# Mutating a minibinder against a HEPN domain protein

The target was a HEPN domain-containing protein from Methanomicrobiales, possibly just one domain of it: MIRRSDKEICDLLVKSRQRLSAAHLLCKEGLYEDAVNRAYYAMYLSALALLRRKGIQVKTHAGLIAAIGSAYVQTGELAPEHGRALNLAEELREEVEYTICRTISREEAASVIVKAHDFALAAEHIIAGTAH

The starting design was a helical minibinder of 71 residues: DIERIKELIEEAEKIEDPKEQLRVFEEVAKVVKKAIRKAKRDGDIDKVLELYELDNKVMYYILKLRGKLMQ

Here is the predicted structure of the unmutated complex.
Amino acid sequence: MIRRSDKEICDLLVKSRQRLSAAHLLCKEGLYEDAVNRAYYAMYLSALALLRRKGIQVKTHAGLIAAIGSAYVQTGELAPEHGRALNLAEELREEVEYTICRTISREEAASVIVKAHDFALAAEHIIAGTAH
Amino acid sequence: DIERIKELIEEAEKIEDPKEQLRVFEEVAKVVKKAIRKAKRDGDIDKVLELYELDNKVMYYILKLRGKLMQ
């Protein structure tokens, strides 16, 4: 049976996939800083879906990352590399935002995009496994 | 491979019944994810990225159809 929260969770996953598509396009155009930004927000939206599934509300990026660690990584539901990937992507996004001279290589952007895809896949798997 | 997955997507896009379309896209998703695992094992990052683009398209359809069928 379908609850309003289930629809909201599905919508968050849709928006996450839209951000991944944007990240790929930006990376192809050589806009690596923008690609990393979009890849991080894809992870952020998938993480929100996971937290919403457990009724957890967060107000900050740091709060979201901590909540994924405690609610999903420490429980064994999400592999630790996904928690680390989320944290590293947020740190890189912040570094780019606050450091004018920081540029992102193609290799760095591709790495973040791969991690964001793998995070989204893991989130989708967890959510699909609990849908009835 | 990549071309086969593209053909499967094109055929799934033509399906009119949403429940059948979802079922078929879910099967395509399994094919795509298997290909991604192989490309990762082979260390072929360019192929992984190309397959992720296809996975985005497939999963977009699946998630939209799941949302539609929830209503």

The site lay mostly on two helical stretches of the target, D6 to K28 and R106 to A128. It mixed nonpolar side chains such as L13, V14, V114 and L121 with charged ones such as R17, K28, R106 and D118. The binder laid its third helix along this surface, with K33 and K40 reaching in from its second helix.

All structures and binding effects here came from computer modelling, and none was measured. Each mutant was built on and compared with the best design so far, called the parent. Mutations always refer to the binder.

## 1. R41E

R41E was predicted to be beneficial. Position 41 sat on the binder's second helix, and neither arginine nor glutamate made a consistent contact with the target, so the interface offered no direct explanation. The charge reversal may have suited the nearby lysines and arginines on that helix. This mutant became the parent.

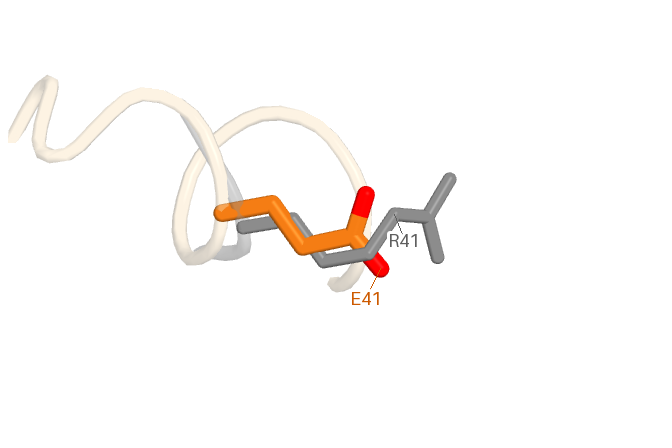
R41E, with the old side chain in gray and the new one in orange; target residues are blue in these close-ups, though none is near enough to appear here. In every panel, a dashed line is a polar contact in that particular model; the text counts only contacts that most of the models share.

## 2. L49A

Shortening the leucine with L49A was expected to hurt badly. In the parent, L49 on the third helix rested against the target's I113. With alanine, the complex could not be modelled reliably. A methyl group probably could not reach this nonpolar patch, depriving the helix of an anchor. The leucine stayed.

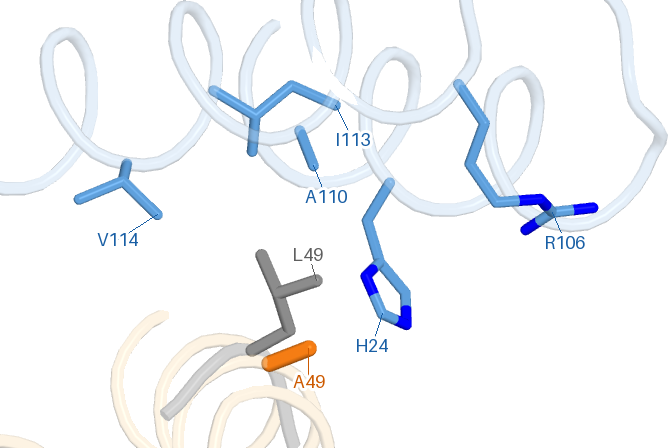
L49A beside the target's H24, R106, A110, I113 and V114.

## 3. K40N

K40N was predicted to be strongly deleterious. K40 had extended from the second helix to form a salt bridge with the target's D118, and the mutant yielded no trustworthy binding arrangement. Asparagine is shorter and uncharged, so losing that pairing was a plausible cause, though an uncertain model could not confirm it. The lysine was kept.

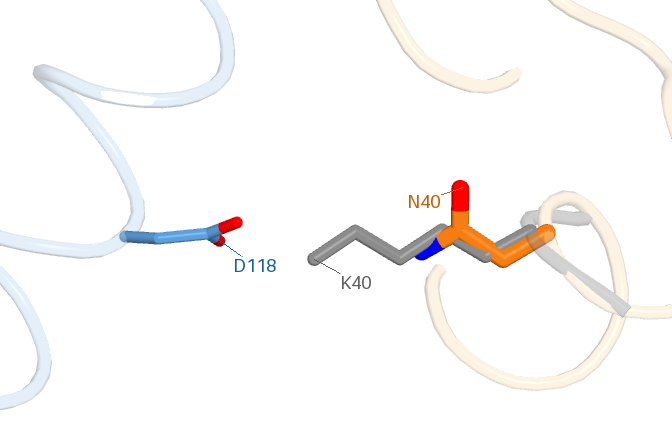
K40N laid onto the parent's pose, with the target's D118.

## 4. N56D

The N56D mutant was predicted to bind much more weakly and was dropped. In this parent, N56 in the middle of the third helix only grazed the target's R17, L20, S21 and H117. Aspartate left the binder's placement uncertain. Such light contacts did not explain so large an effect, although a charge may have been costly to enclose between the two proteins.

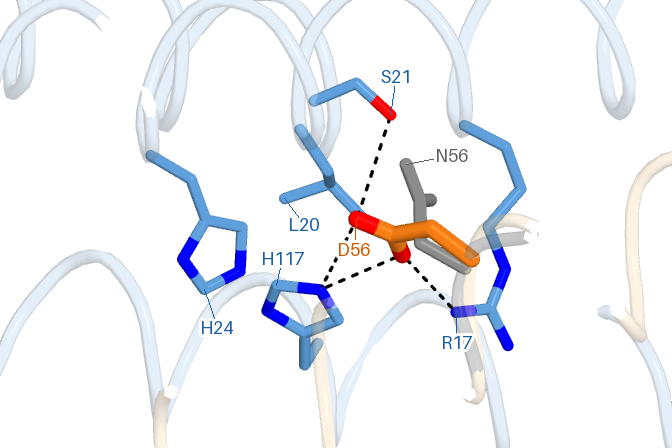
N56D among the target's R17, L20, S21, H24 and H117.

## 5. M59Q

M59Q was expected to help a great deal. Methionine had leaned on the target's R17, and glutamine kept that contact while also reaching L121. Along the same helix, binder residues L49, Y60 and L63 picked up contacts with the target's A110, R17 and E124, respectively.

Glutamine has a similar reach to methionine but a polar tip, which may have suited the charged surroundings and let the helix settle differently. The gain came despite losing the salt bridges from binder K40 to D118 and from binder D55 to R17, so the K40 bridge was evidently not indispensable. M59Q was carried forward.

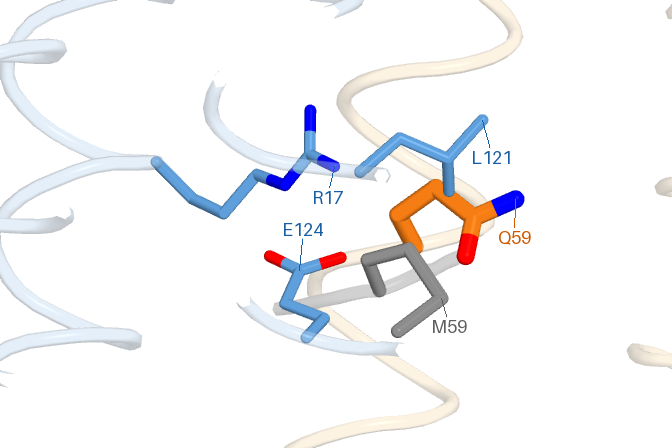
M59Q with the target's R17, L121 and E124.

## 6. L63Y

L63Y was predicted to weaken binding sharply. Leucine had fitted against the target's L13, V14 and E124, whereas tyrosine gave up V14 and touched C10 instead. Further along the binder, N56 lost its hydrogen bond to the R17 backbone, Q59 left L121 and Y60 left R17.

The larger ring probably shifted the helix. The K40 and D55 salt bridges returned and binder M70 met the target's D6, but these gains did not compensate. The parent kept L63.

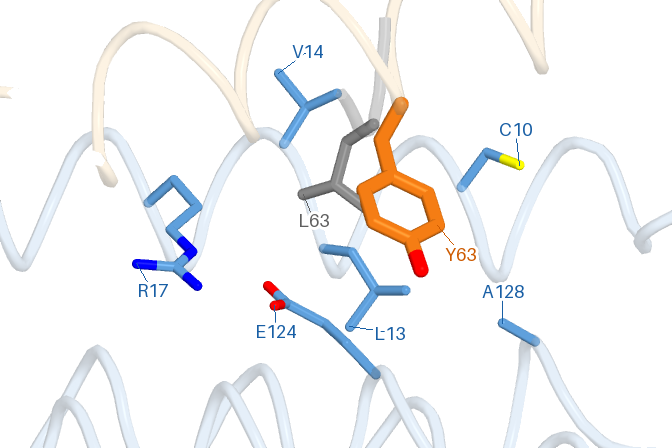
L63Y near the target's C10, L13, V14, R17, E124 and A128.

## 7. N56A

Removing the amide with N56A was predicted to be highly deleterious. In the current parent, N56 hydrogen-bonded to the target's R17, including its backbone. Alanine could make no such bonds and merely brushed R17, L20, S21 and H117. Binder D55 also lost its hold on H117, and Y60 came off R17.

Although binder K40 regained D118 and L49 regained I113, the result suggested that the asparagine helped hold the middle of the helix in place. The mutant was discarded.

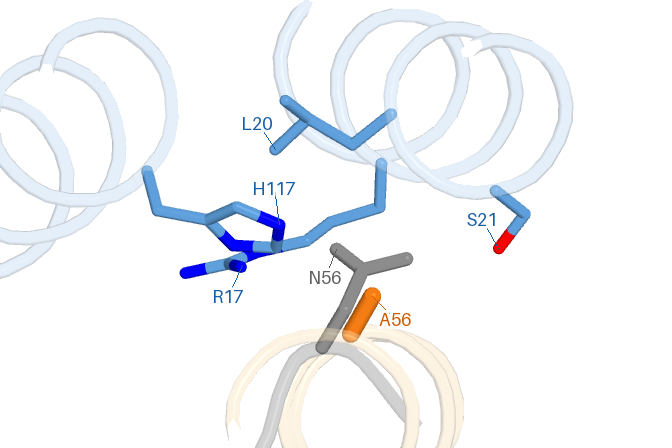
N56A facing the target's R17, L20, S21 and H117.

## 8. D55F

With D55F, the binder was predicted to bind more tightly. Aspartate had touched and hydrogen-bonded to the target's H117. Phenylalanine instead lay against L121, which binder Q59 released as it formed a hydrogen bond with E124. Binder N56 now pressed against H117, and the salt bridge from K40 to D118 reappeared.

An aromatic ring is a natural cover for a leucine, and this one may also have freed the glutamine for a polar partner. D55F joined R41E and M59Q in the parent.

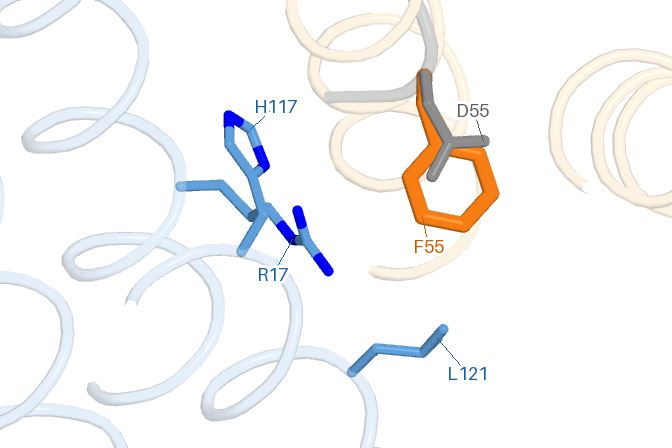
D55F with the target's R17, H117 and L121.

## 9. K64I

K64I was predicted to be neutral. Both side chains touched the target's V14 from the later part of the third helix, while binder Y60 lost its contact with Q18 in the mutant. The carbon chain of lysine apparently already supplied what isoleucine could offer the valine. The parent was unchanged.

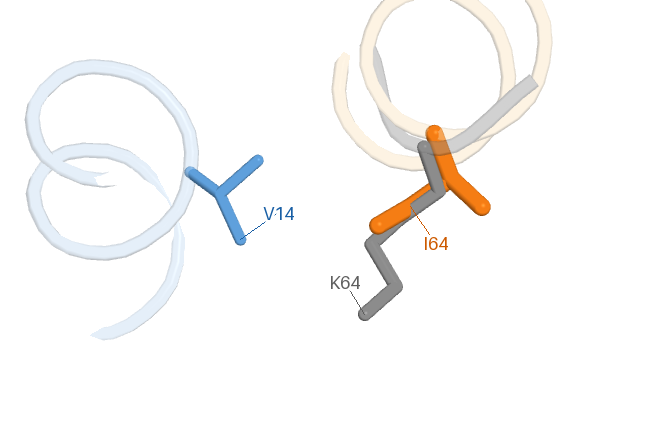
K64I next to the target's V14.

## 10. K19A

No real change in binding was predicted for K19A. Position 19 lay near the start of the second helix, and neither residue engaged the target in a lasting way. That fitted a position outside the interface, and the mutation was not kept.

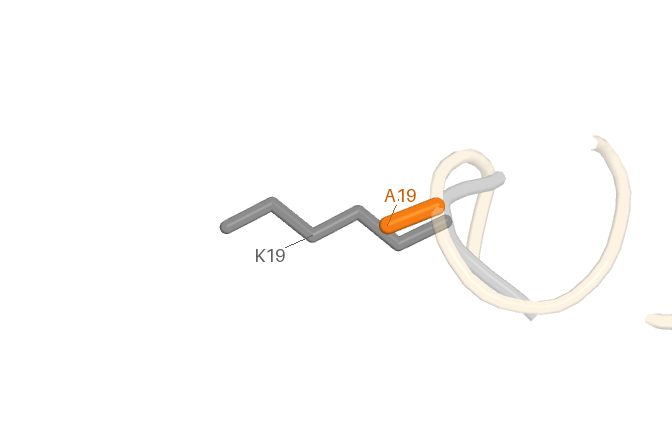
K19A, with no target residue close enough to be drawn.

## 11. R66K

The conservative swap R66K was expected neither to help nor to hurt. Arginine, late in the third helix, had only skimmed the target's A128, and lysine had no regular partner. The charge was preserved, and the lost touch probably mattered little. R66 remained.

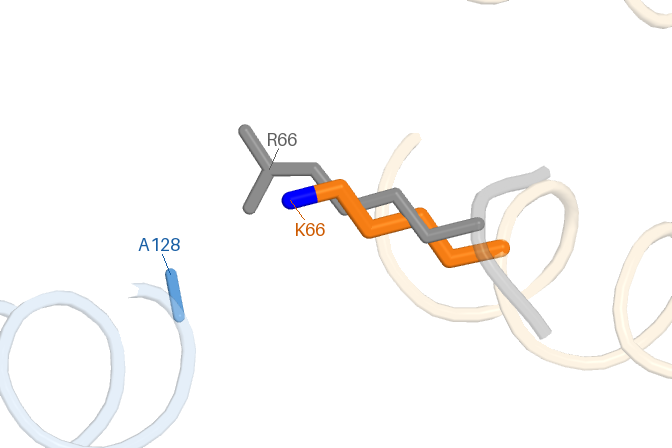
R66K near the target's A128.

## 12. V48L

The V48L mutant was predicted to bind about as well as the parent. Valine, early in the third helix, had only just reached the target's V114, while the longer leucine made proper contact. Binder Y52 already covered V114, which may be why the extra packing brought no gain. The mutation was left out.

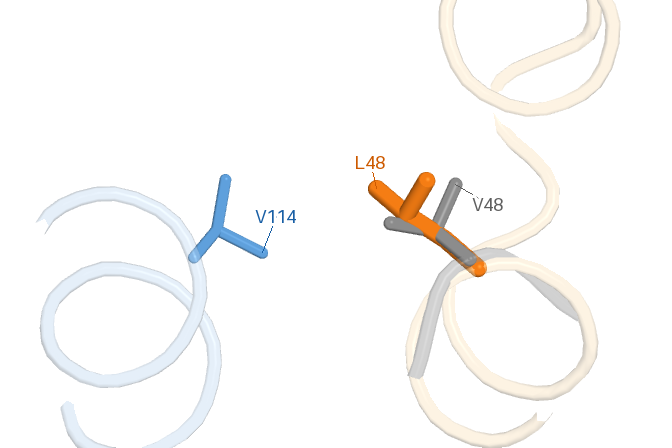
V48L beside the target's V114.

## 13. Y60L

Y60L was predicted to have a neutral effect. Tyrosine had spanned the target's V14, R17 and Q18. Leucine kept V14 and R17 but lost Q18, and binder N56 gained a hydrogen bond to S21. Nonpolar bulk against V14 and R17 therefore seemed more important than the ring or its hydroxyl. With no advantage to switching, Y60 stayed.

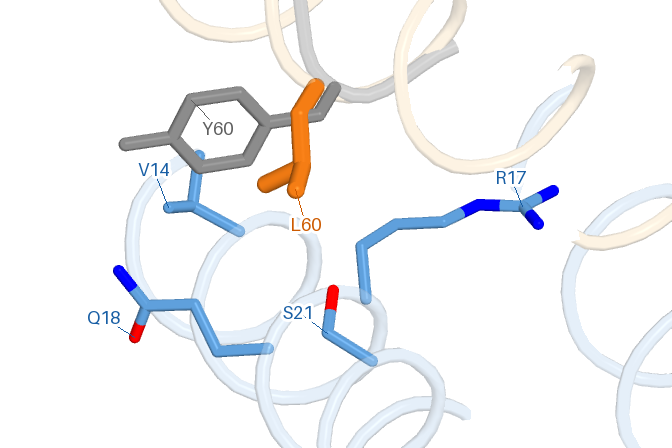
Y60L with the target's V14, R17, Q18 and S21.

## 14. N56E

N56E was expected to hurt severely. Asparagine had nestled against the target's R17 and H117, with hydrogen bonds to R17 that included the backbone. Glutamate traded those bonds for a salt bridge with R17 and a hydrogen bond to H117.

On the binder, V48, L49 and Y52 gained contacts with the target's V114, H24 and L121, but Q59 lost its bond to E124 and Y60 pulled away from V14 and R17. The longer, charged side chain seemed to disturb the fit by more than its salt bridge was worth. It was not adopted.

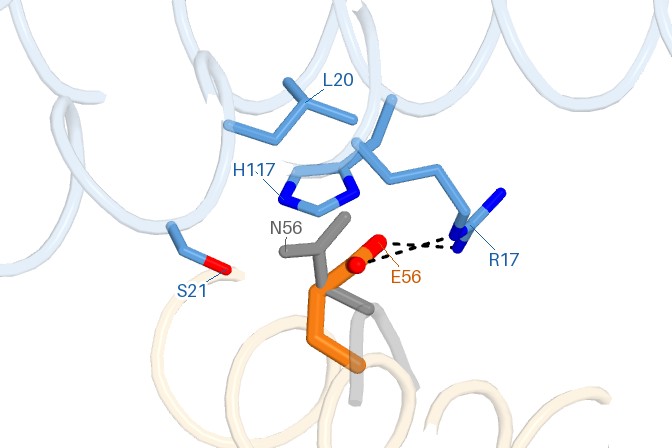
N56E among the target's R17, L20, S21 and H117.

## 15. Y52H

Weaker binding was predicted for Y52H. Tyrosine had lain across the target's V114 and H117 while hydrogen-bonding to D118. Histidine preserved the packing but lost the hydrogen bond, and binder K40 also lost its salt bridge to D118. The shorter side chain probably could not stand in for the tyrosine hydroxyl, so Y52 was retained.

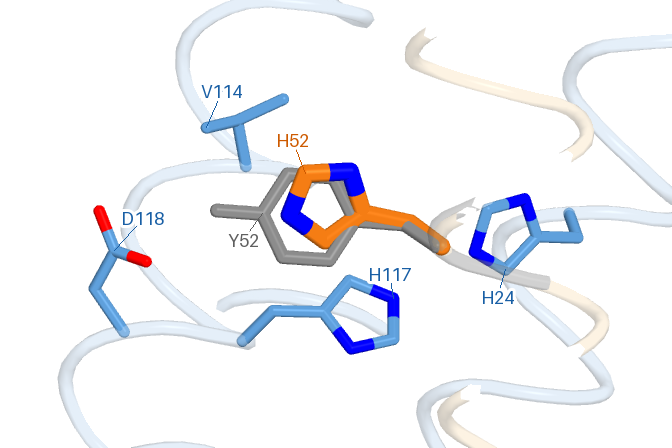
Y52H with the target's H24, V114, H117 and D118.

## 16. N56D

Tried again on the parent that now included M59Q and D55F, N56D was predicted to be strongly deleterious. Like glutamate, aspartate formed a salt bridge with the target's R17 and a hydrogen bond to H117, but lost asparagine's hydrogen bonds to R17. Binder L49, F55 and Q59 gained packing on H24, R17 and E124, while I45, Y60 and L63 lost it on A110, R17 and E124.

Aspartate is about the size of asparagine, so length alone could not explain the results here. The likelier common factor was the neutral amide, which can donate a hydrogen bond to a backbone carbonyl, as the alanine, aspartate and glutamate side chains cannot. N56 stayed.

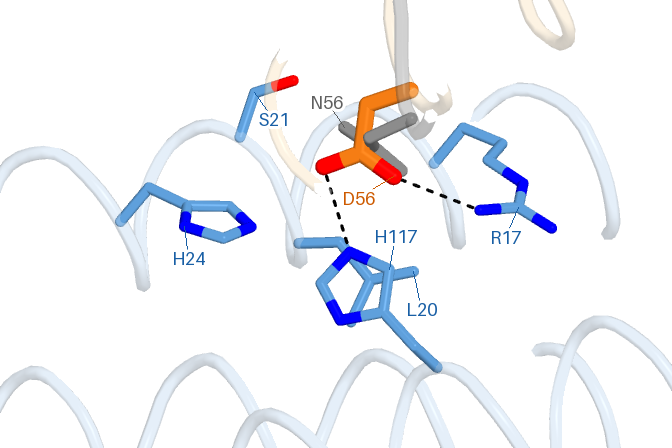
N56D surrounded by the target's R17, L20, S21, H24 and H117.

## What this target wants from a binder

The best design carried R41E, D55F and M59Q. Its interface was modelled with confidence, and it was predicted to bind much more tightly than the starting design.

Its sequence was: DIERIKELIEEAEKIEDPKEQLRVFEEVAKVVKKAIRKAKEDGDIDKVLELYELFNKVQYYILKLRGKLMQ

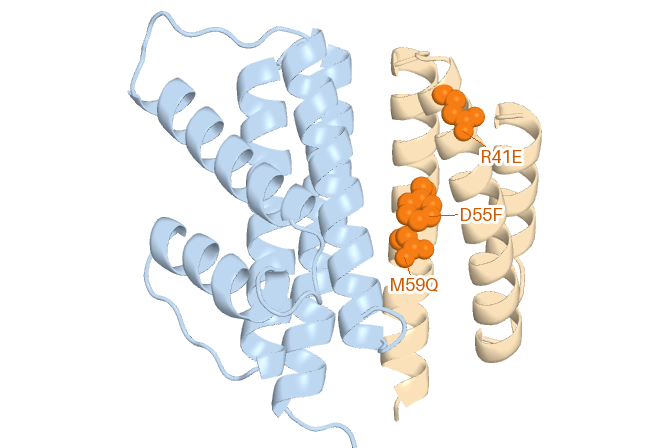
The whole final complex, with the target in pale blue, the binder in pale orange and the side chains that differ from the start as orange spheres.

The predictions favored a helix held by nonpolar side chains of the right size: leucine at binder position 49 on the target's A110 and I113, phenylalanine at 55 on L121, and leucine at 63 on L13 and V14. Position 60 accepted tyrosine or leucine against V14 and R17.

Among polar contacts, they favored asparagine at 56 bonding to the target's R17, glutamine at 59 between R17 and E124, and tyrosine at 52 and lysine at 40 facing D118. Glutamate was preferred at 41 without any steady target contact, while the swaps at 19, 48, 64 and 66 made little difference.

The changes to avoid, by these predictions, were shrinking L49, enlarging L63 to tyrosine, shortening K40 or Y52, and replacing the amide of N56, even with an acid that could form a salt bridge to the target's R17.